A nanobody against an FBD domain-containing protein from Solanoideae

A tyrosine in one strand of the target, an FBD domain-containing protein from Solanoideae, offered the starting nanobody both a ring to pack against and a backbone to hydrogen bond with. Beside it lay a helix with hydrophobic side chains, and arginines stood nearby. All structures and binding outcomes here were computed from models of the complex, not measured.

Target sequence: MILIIVFSSKLLSARIVPNGQPSTLNCLWHLYLDVNFSKMGQISNVLQLIESSPNLRKLRISVHHHGTSDNAEAILKYLDTPSCLEQPLDKLEHVAINSFSSSKTELLFVKLLLSHTPSLLKMCIDQLADIDVDIALELMRFPRASPRAELFYSRITL

Starting nanobody: QVQLVESGGGSVQAGGSLRLSCAASGNTSSIKIIGWFRQAPGKEREGVAALSSSGDSTYYADSVKGRFTVSLDNAKNTVYLQMNSLKPEDTALYYCAAMALRRSRETGRDELVEYWGQGTQVTVSA

Predicted structure:
């Protein structure tokens, strides 16, 4: 069974955080999310949703840039914590991240995905600004659980 | 497209030196980043040293700073890795890798795409 769900992560954050534990979503195959990486609640809910979706094969994230920011050091510390994503995403083959801004939290999230996706074939990262060579070097340095994974880094042309 | 061919690997005793070479061919003018990565048995692949095609930006892993030097000969389209004061922990399969601009057929946009060499073995004995 193939299921495609598009969530606003703001709405997902409100429903999950105050109301308890997510169930396992075994039929969820494709996931498309809008995420603000300046918001701890949105990051934690995305990771919880992904971890609850063991059959996920494709993930697309559109980075949302509006609103106030939570404490970035707290978010980075959370993303560095082993419990934020305990299980590998064994079936995830394709990841797309759109409107990437190369923030430290966004980079650490990419690093987390690359290290937890042993079946990954392709990760595509689109950026709003011109390609930054130093960011591309950093992305190439990240360890990869999948030796077959190919990284594509581009800019969005308007 | 870009092809990368490594050479210069081999066996050496701890404290010794080796120089790796990576010859680039094909659409080499599209290369924006070129450098060296390594993978030791049972470990994940890691970046070792890299530079921008202009030579203005360089990267070194903390474990190799002061011992390894990456350099580029644009006339020969060749990147070098000079490895000095080698340690047994430097034993790995070393890959040349590049990111080069390519126009995507699906989106019509320019993207950086990775190209990898086949690797050359470096073995450092105690």
């Amino acid at each position: 069974m193939i299921l495609i769900i598009v969530f606003s992560s703001k709405l997902l954050s409100a429903r999950i955080v105050p109301n308890g534990q997510p169930s396992t979503l075994n039929c969820l195959w494709h996931l498309y999310l809008d995420v603000n990486f300046s918001k701890m609640g949105q990051i934690s809910n995305v990771l919880q949703l992904i971890e609850s979706s063991p059959n996920l094969r494709k993930l697309r994230i559109s980075v949302h840039h509006h609103g106030t920011s939570d404490n970035a050091e707290a978010i980075l510390k959370y993303l560095d914590t082993p419990s934020c994503l305990e299980q590998p995403l064994d079936k995830l083959e394709h990841v797309a991240i759109n409107s990437f801004s190369s923030s430290k939290t966004e980079l650490l999230f990419v690093k987390l995905l690359l290290s937890h996706t042993p079946s990954l074939l392709k990760m595509c990262i689109d950026q709003l600004a011109d390609i930054d060579v130093d960011i591309a070097l950093e992305l190439m340095r990240f360890p990869r659980a999948s030796p077959r994974a190919e990284l594509f880094y581009s800019r969005i042309t308007l | 497209q870009v092809q990368l061919v490594e050479s210069g690997g081999g066996s050496v005793q701890a404290g010794g030196s080796l120089r790796l070479s990576c010859a680039a061919s094909g659409n080499t003018s599209s290369i924006k980043i070129i450098g060296w990565f390594r993978q030791a048995p049972g470990k994940e692949r890691e970046g070792v040293a890299a530079l921008s095609s202009s030579g203005d930006s360089t990267y070194y892993a903390d474990s190799v700073k002061g011992r390894f030097t990456v350099s580029l000969d644009n006339a020969k389209n060749t990147v070098y890795l000079q490895m000095n004061s080698l340690k047994p922990e430097d034993t790995a399969l070393y890959y040349c890798a590049a990111m080069a601009l390519r126009r995507s057929r699906e989106t019509g946009r320019d993207e950086l795409v990775e190209y990898w060499g086949q690797g050359t073995q470096v073995t450092v004995s105690a």

Numbering runs sequentially along each chain, not by an antibody scheme. Every substitution was in the nanobody, and each design was made from, and compared with, the best so far, called the working design.

The first design combined Y59E in CDR2 with L112V in CDR3. Tyr59 had rested against the target's Arg141, while Leu112 had packed on its Ile131 and Tyr153 and paired backbones with Tyr153. Predicted affinity decreased sharply. The model could not place the nanobody reliably, so neither substitution could be singled out, and both were dropped.

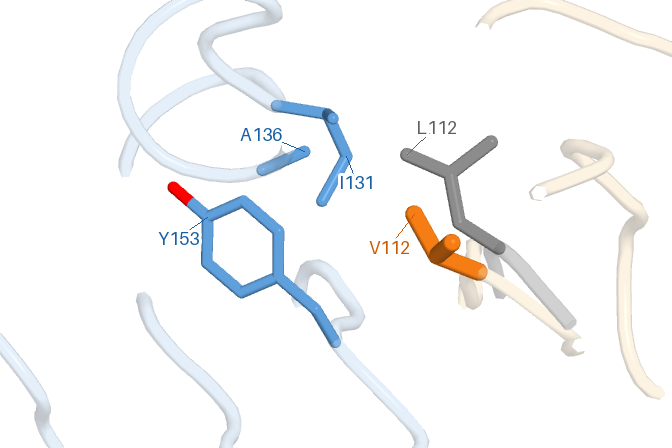
L112V beside target Ile131, Ala136 and Tyr153, with the old side chain gray, the new one orange and target residues blue. Throughout, dashed lines are the polar contacts of just the one model drawn; a bond that most other predictions lack is treated as absent in the text.

K32R in CDR1 came with L101M in CDR3, replacing residues that only grazed the target's Val133 and Ile131, respectively. Predicted binding was about the same. Neither new side chain held a lasting contact, which suggested that both positions were peripheral, and neither was kept.

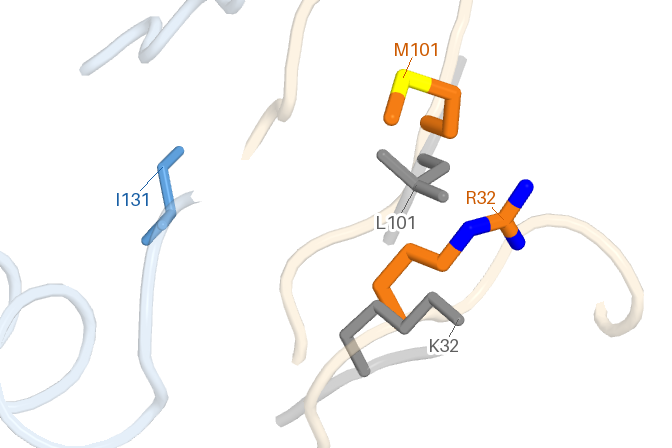
L101M and K32R, with target Ile131.

S57K replaced a CDR2 serine that lay just within reach of the target's Asp134. The model rated binding essentially unchanged. The lysine formed a salt bridge with Asp134, but such pairs often gain little over their interactions with water, which may have applied here. Serine stayed.

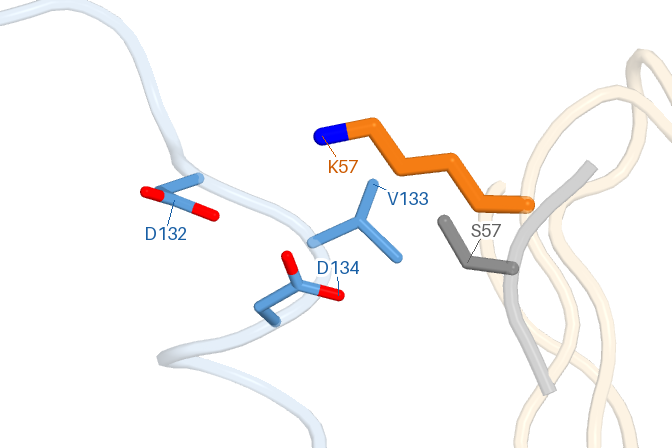
S57K near target Asp132, Val133 and Asp134.

E111G removed a CDR3 glutamate that had packed against the target's Ser154. Predicted affinity increased, and this became the working design. Glycine only brushed the target strand from Phe152 to Ser154, so the gain probably came from removing a long, charged side chain that had no salt-bridge partner.

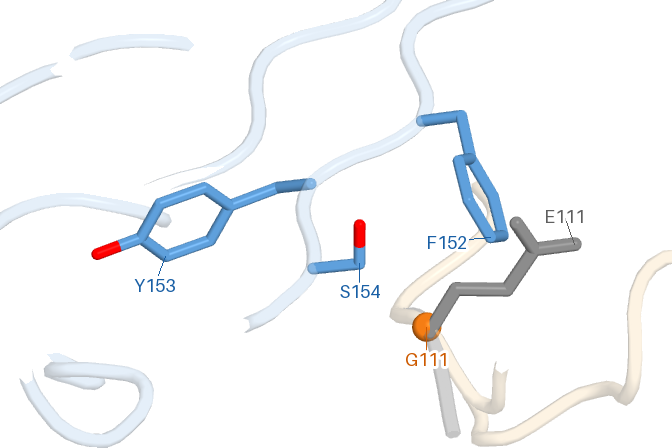
E111G beside target Phe152, Tyr153 and Ser154.

G111V then put a small branched side chain at that lightly touching position. The modelled interface neither improved nor deteriorated. Valine packed on the target's Phe152 and Ser154, and its being tolerated suggested that losing glutamate had mattered more than gaining glycine's flexibility. Glycine was retained.

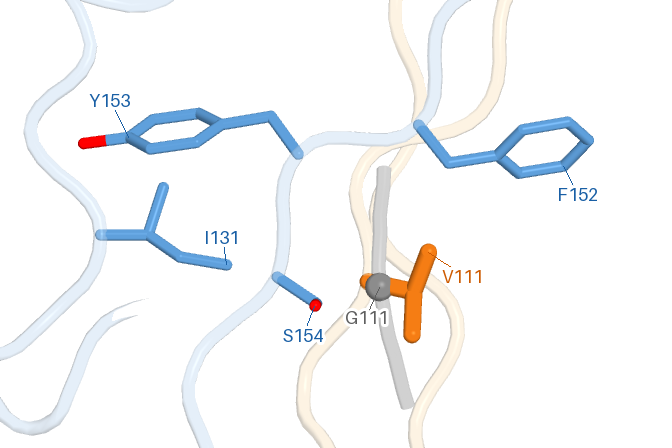
G111V with target Ile131, Phe152, Tyr153 and Ser154.

R102W and E114I were made together in CDR3. Arg102 had scarcely reached the target's Phe152, whereas Glu114 had packed on its Met140 and Leu151 and formed a salt bridge with its Arg144. By the model, this design was far less likely to bind, and no dependable pose emerged. Losing the acid opposite Arg144 was a plausible cause, although the bulky tryptophan could also have contributed. The pair was discarded.

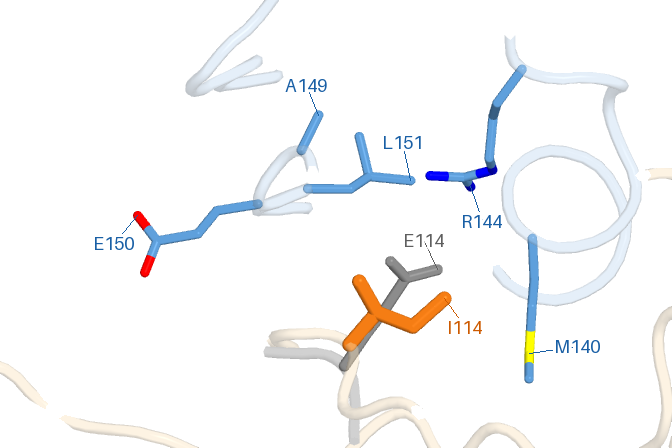
E114I among target Met140, Arg144, Glu150 and Leu151.

Y59E was next made alone, on a tyrosine that in the working design lay against the target's Leu137 and Arg141. The modelled interface deteriorated badly. Glutamate still touched Leu137 and formed a salt bridge with Arg141, but it also sat near the target's negatively charged Asp134; elsewhere, the nanobody's Met99 gained contact with target Leu151. Repulsion and the loss of a broad aromatic surface probably outweighed these gains, and tyrosine stayed.

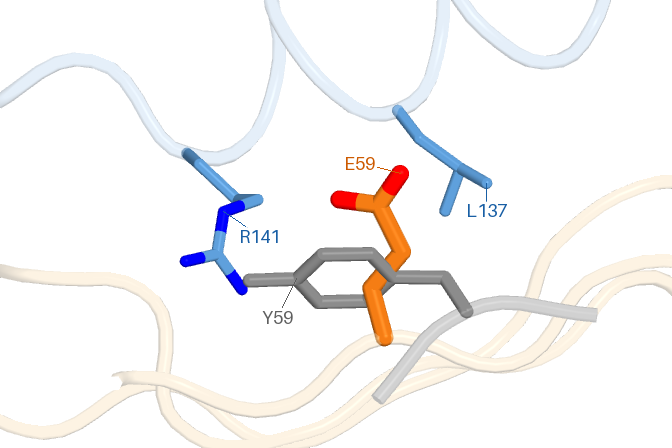
Y59E with target Leu137 and Arg141.

Another design paired S52T in CDR2 with G111N. Ser52 had made only glancing contact with the target's Val133, as had Gly111 with its strand. Predicted affinity held level. Threonine packed on Val133 and asparagine stayed loosely engaged, while the nanobody's Lys32, Met99 and Arg109 picked up packing on target Val133, Leu151 and Ile156, respectively. The extra contacts brought no clear benefit, and the pair was not adopted.

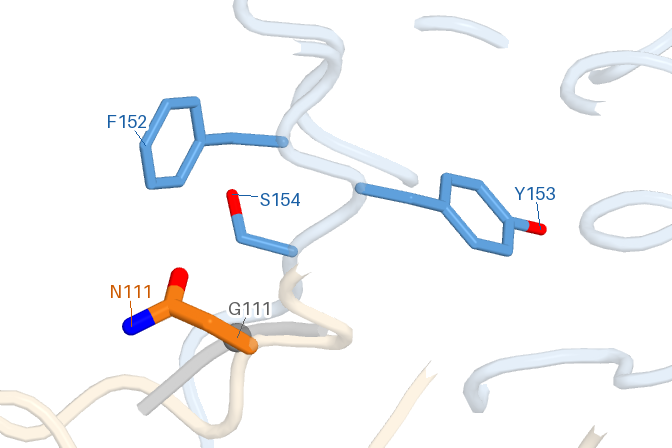
G111N beside target Phe152, Tyr153 and Ser154.

L112I and E114D changed the leucine lying on the target's Ile131 and Tyr153 and the glutamate bridging to its Arg144. The design was predicted to bind much worse. The backbone bond to Tyr153 and the salt bridge survived, but isoleucine no longer packed on Tyr153, aspartate lost target Leu151, and the nanobody's Val113 shifted from target Phe152 to Glu150. The nanobody's Arg102 also neared the like-charged Lys122 of the target. CDR3 seemed to sit less well along the strand, though either substitution could have been responsible. Neither was kept.

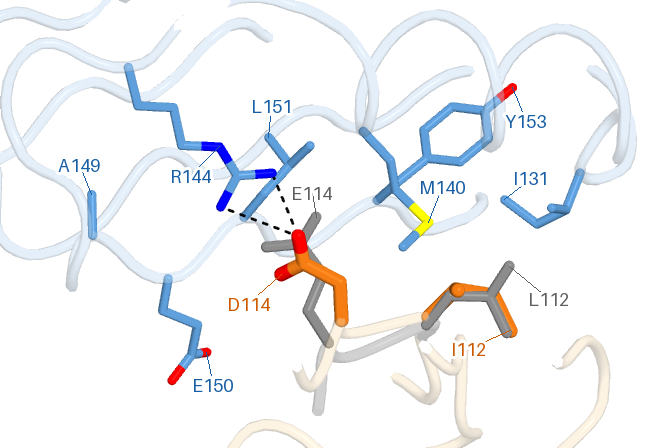
L112I and E114D with target Ile131, Met140, Arg144, Leu151 and Tyr153.

M99V shortened a CDR3 methionine that had packed on Ala136 and Met140 of the target helix. Predicted affinity decreased. Valine kept Met140 but lost Ala136, apparently lacking the reach to cover both, so methionine remained.

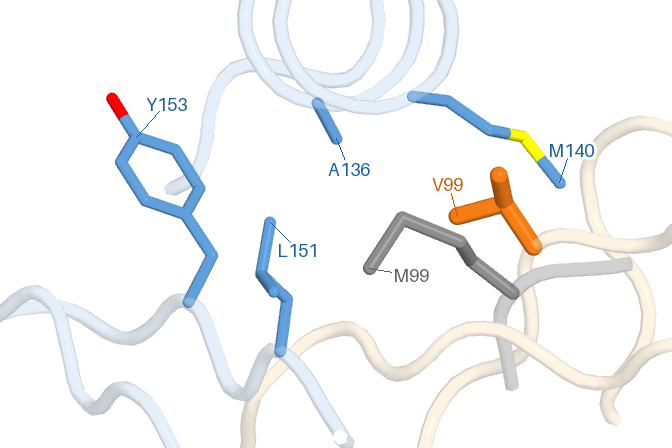
M99V with target Ala136, Met140, Leu151 and Tyr153.

L112V was then made alone, again replacing the leucine against the target's Ile131 and Tyr153. The result was a large fall in predicted affinity. Valine kept its packing and backbone bond with Tyr153 but no longer reached Ile131. Valine and isoleucine both branch right next to the backbone, and that shape may have fitted poorly where leucine had covered both target residues. The working design stood.

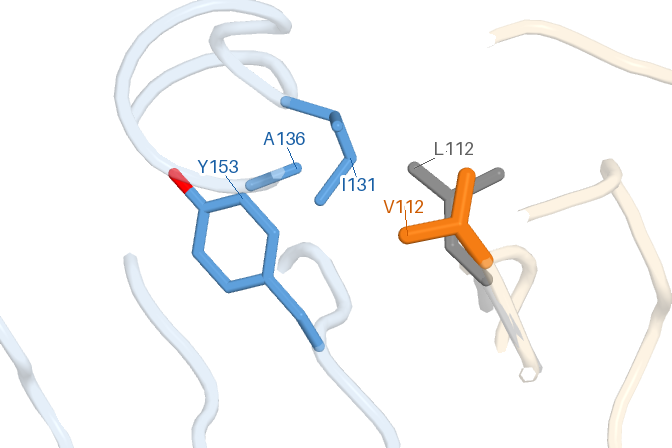
L112V with target Ile131, Ala136 and Tyr153.

S52V was combined with E114D, changing the serine at the fringe of target Val133 and the glutamate that met target Met140, Arg144 and Leu151. The modelled interface improved, and both entered the working design. Valine packed on Val133, a natural hydrophobic match. Aspartate gave up Met140 but kept the salt bridge and the Leu151 packing, and added hydrogen bonding to the Leu151 backbone. The nanobody's Met99 and Val113 gained target Leu151 and Glu150, respectively, although its Arg102 approached target Lys122. This design could not apportion the gain, but it made L112I the likelier cause of the earlier loss with E114D.

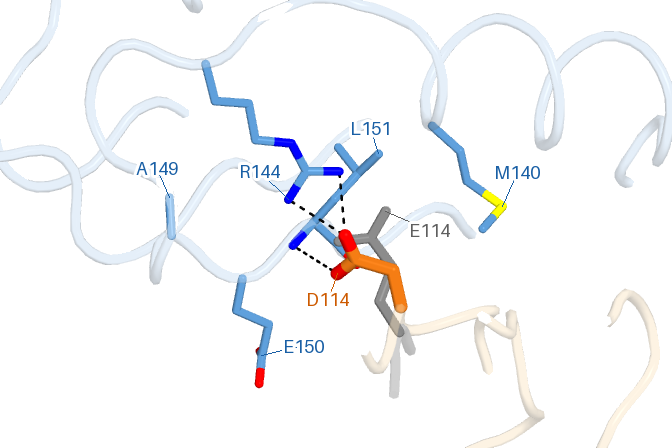
E114D with target Met140, Arg144, Glu150 and Leu151.

R109W replaced a CDR3 arginine that had formed a salt bridge with the target's Asp126. The nanobody was predicted to bind worse. Tryptophan packed on the target's Ile156 and Thr157 instead, and its bulky ring was probably a poor substitute for polar interactions in this area. It was not carried forward.

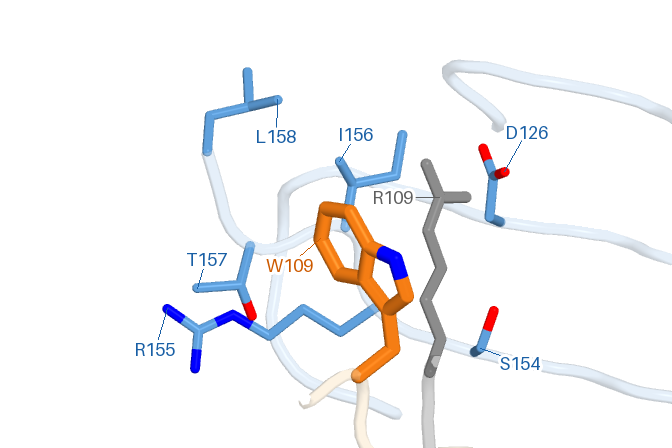
R109W near target Asp126, Arg155, Ile156 and Thr157.

D114E restored the longer acid in place of the aspartate bonded to the target's Arg144 and Leu151 backbone. The prediction hardly moved. Glutamate kept the salt bridge and Leu151 packing without the backbone bonding. Elsewhere, the nanobody's Tyr59 engaged target Arg141 and its Ser54 met target Val133, while its Arg102 and Val113 left target Glu150. Since either acid served, S52V probably accounted for most of the earlier gain. Aspartate stayed.

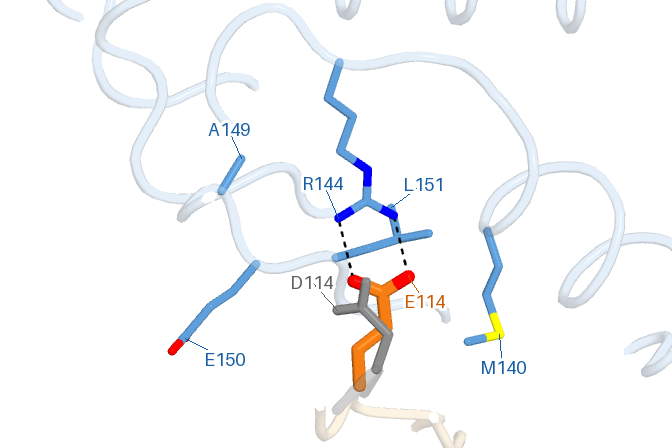
D114E with target Met140, Arg144, Glu150 and Leu151.

D110L replaced a CDR3 aspartate in faint contact with the target's Phe152, Ser154 and Arg155. By the model, the design was more likely to bind, and it became the working design. Leucine touched the same residues and target Ile131 only lightly, so the contacts did not explain the gain. Shedding a charge or changing the loop's preferred shape may have helped.

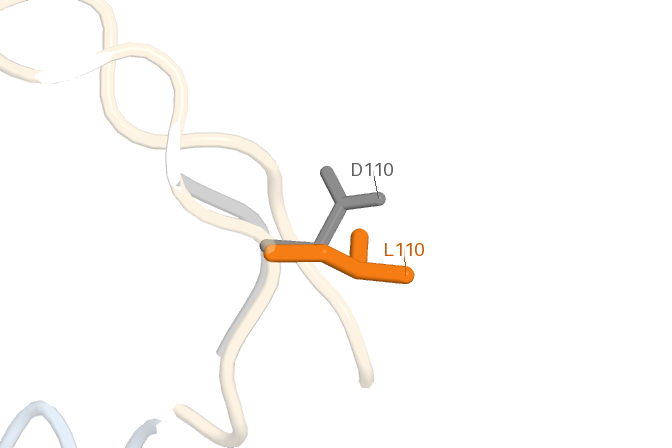
D110L, with no target residue close enough to be drawn.

L112M put an unbranched side chain in place of the leucine that now packed on target Ile131 and paired backbones with target Tyr153. Predicted affinity decreased. Methionine preserved both interactions, but the nanobody's Met99 lost target Leu151. Branching near the backbone could therefore not explain every loss here, and leucine's particular shape seemed to matter. Leucine was kept.

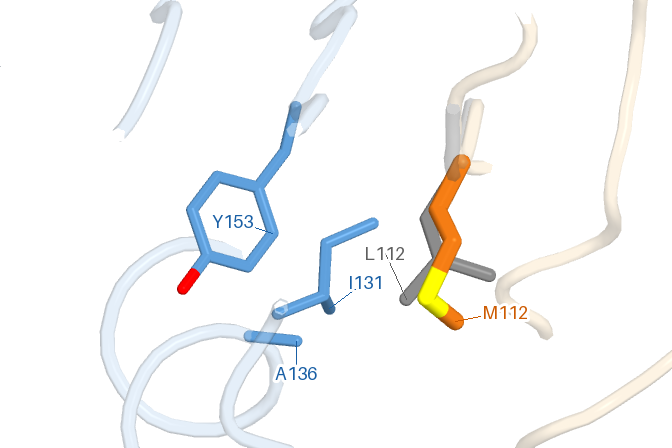
L112M with target Ile131, Ala136 and Tyr153.

R109N and V113H together replaced the arginine paired with target Asp126 and a CDR3 valine lying on target Glu150 and Phe152. The design was predicted to bind better, and both were adopted. Asparagine gave up the salt bridge, hydrogen bonded to target Ser154 and Thr157, and packed on Arg155 and Ile156. Histidine kept valine's packing and added a hydrogen bond to Glu150. The nanobody's Gly108 and Leu110 bonded through their backbones to target Thr157 and Arg155, respectively, while its Arg102 left both target Lys122 and Glu150. Longer pairing between CDR3 and the target probably helped, though neither substitution was tested alone.

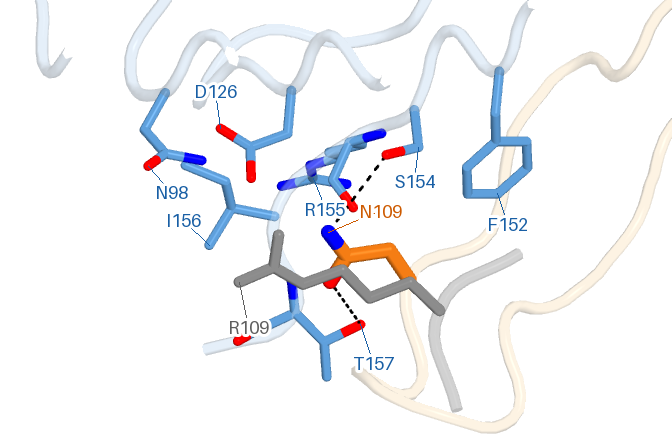
R109N with target Asp126, Ser154, Arg155, Ile156 and Thr157.

That design was the best overall, carrying S52V, R109N, D110L, E111G, V113H and E114D. It was predicted to bind far better than the starting nanobody, with a confidently modelled interface.

Final nanobody: QVQLVESGGGSVQAGGSLRLSCAASGNTSSIKIIGWFRQAPGKEREGVAALVSSGDSTYYADSVKGRFTVSLDNAKNTVYLQMNSLKPEDTALYYCAAMALRRSRETGNLGLHDYWGQGTQVTVSA

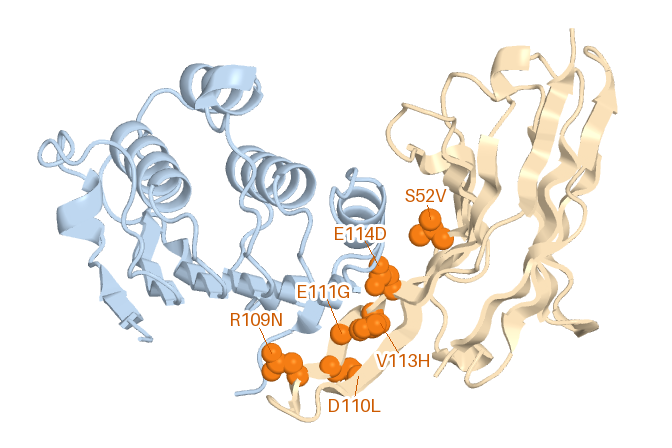
The final complex, with the target pale blue, the nanobody pale orange and side chains that differ from the start as orange spheres.

Against this target, the predictions favored hydrophobic cover over the helix from Val133 to Arg141, together with a CDR3 bonded along the backbone from Leu151 to Thr157. On the helix side, they favored the nanobody's Tyr59 against target Leu137 and Arg141, the long Met99 against Ala136 and Met140, and probably valine at position 52 against Val133. The nanobody's Ile33 and Phe37 also packed there but were never varied. Along the strand, they favored leucine at position 112, either acid at 114 facing target Arg144, a small uncharged residue at 111, leucine over aspartate at 110, and Asn109 with His113 as a hydrogen-bonding combination. They disfavored glutamate at 59 or 111, valine at 99, tryptophan at 109, and even conservative replacements for Leu112. A new salt bridge or extra packing did not by itself ensure a predicted gain.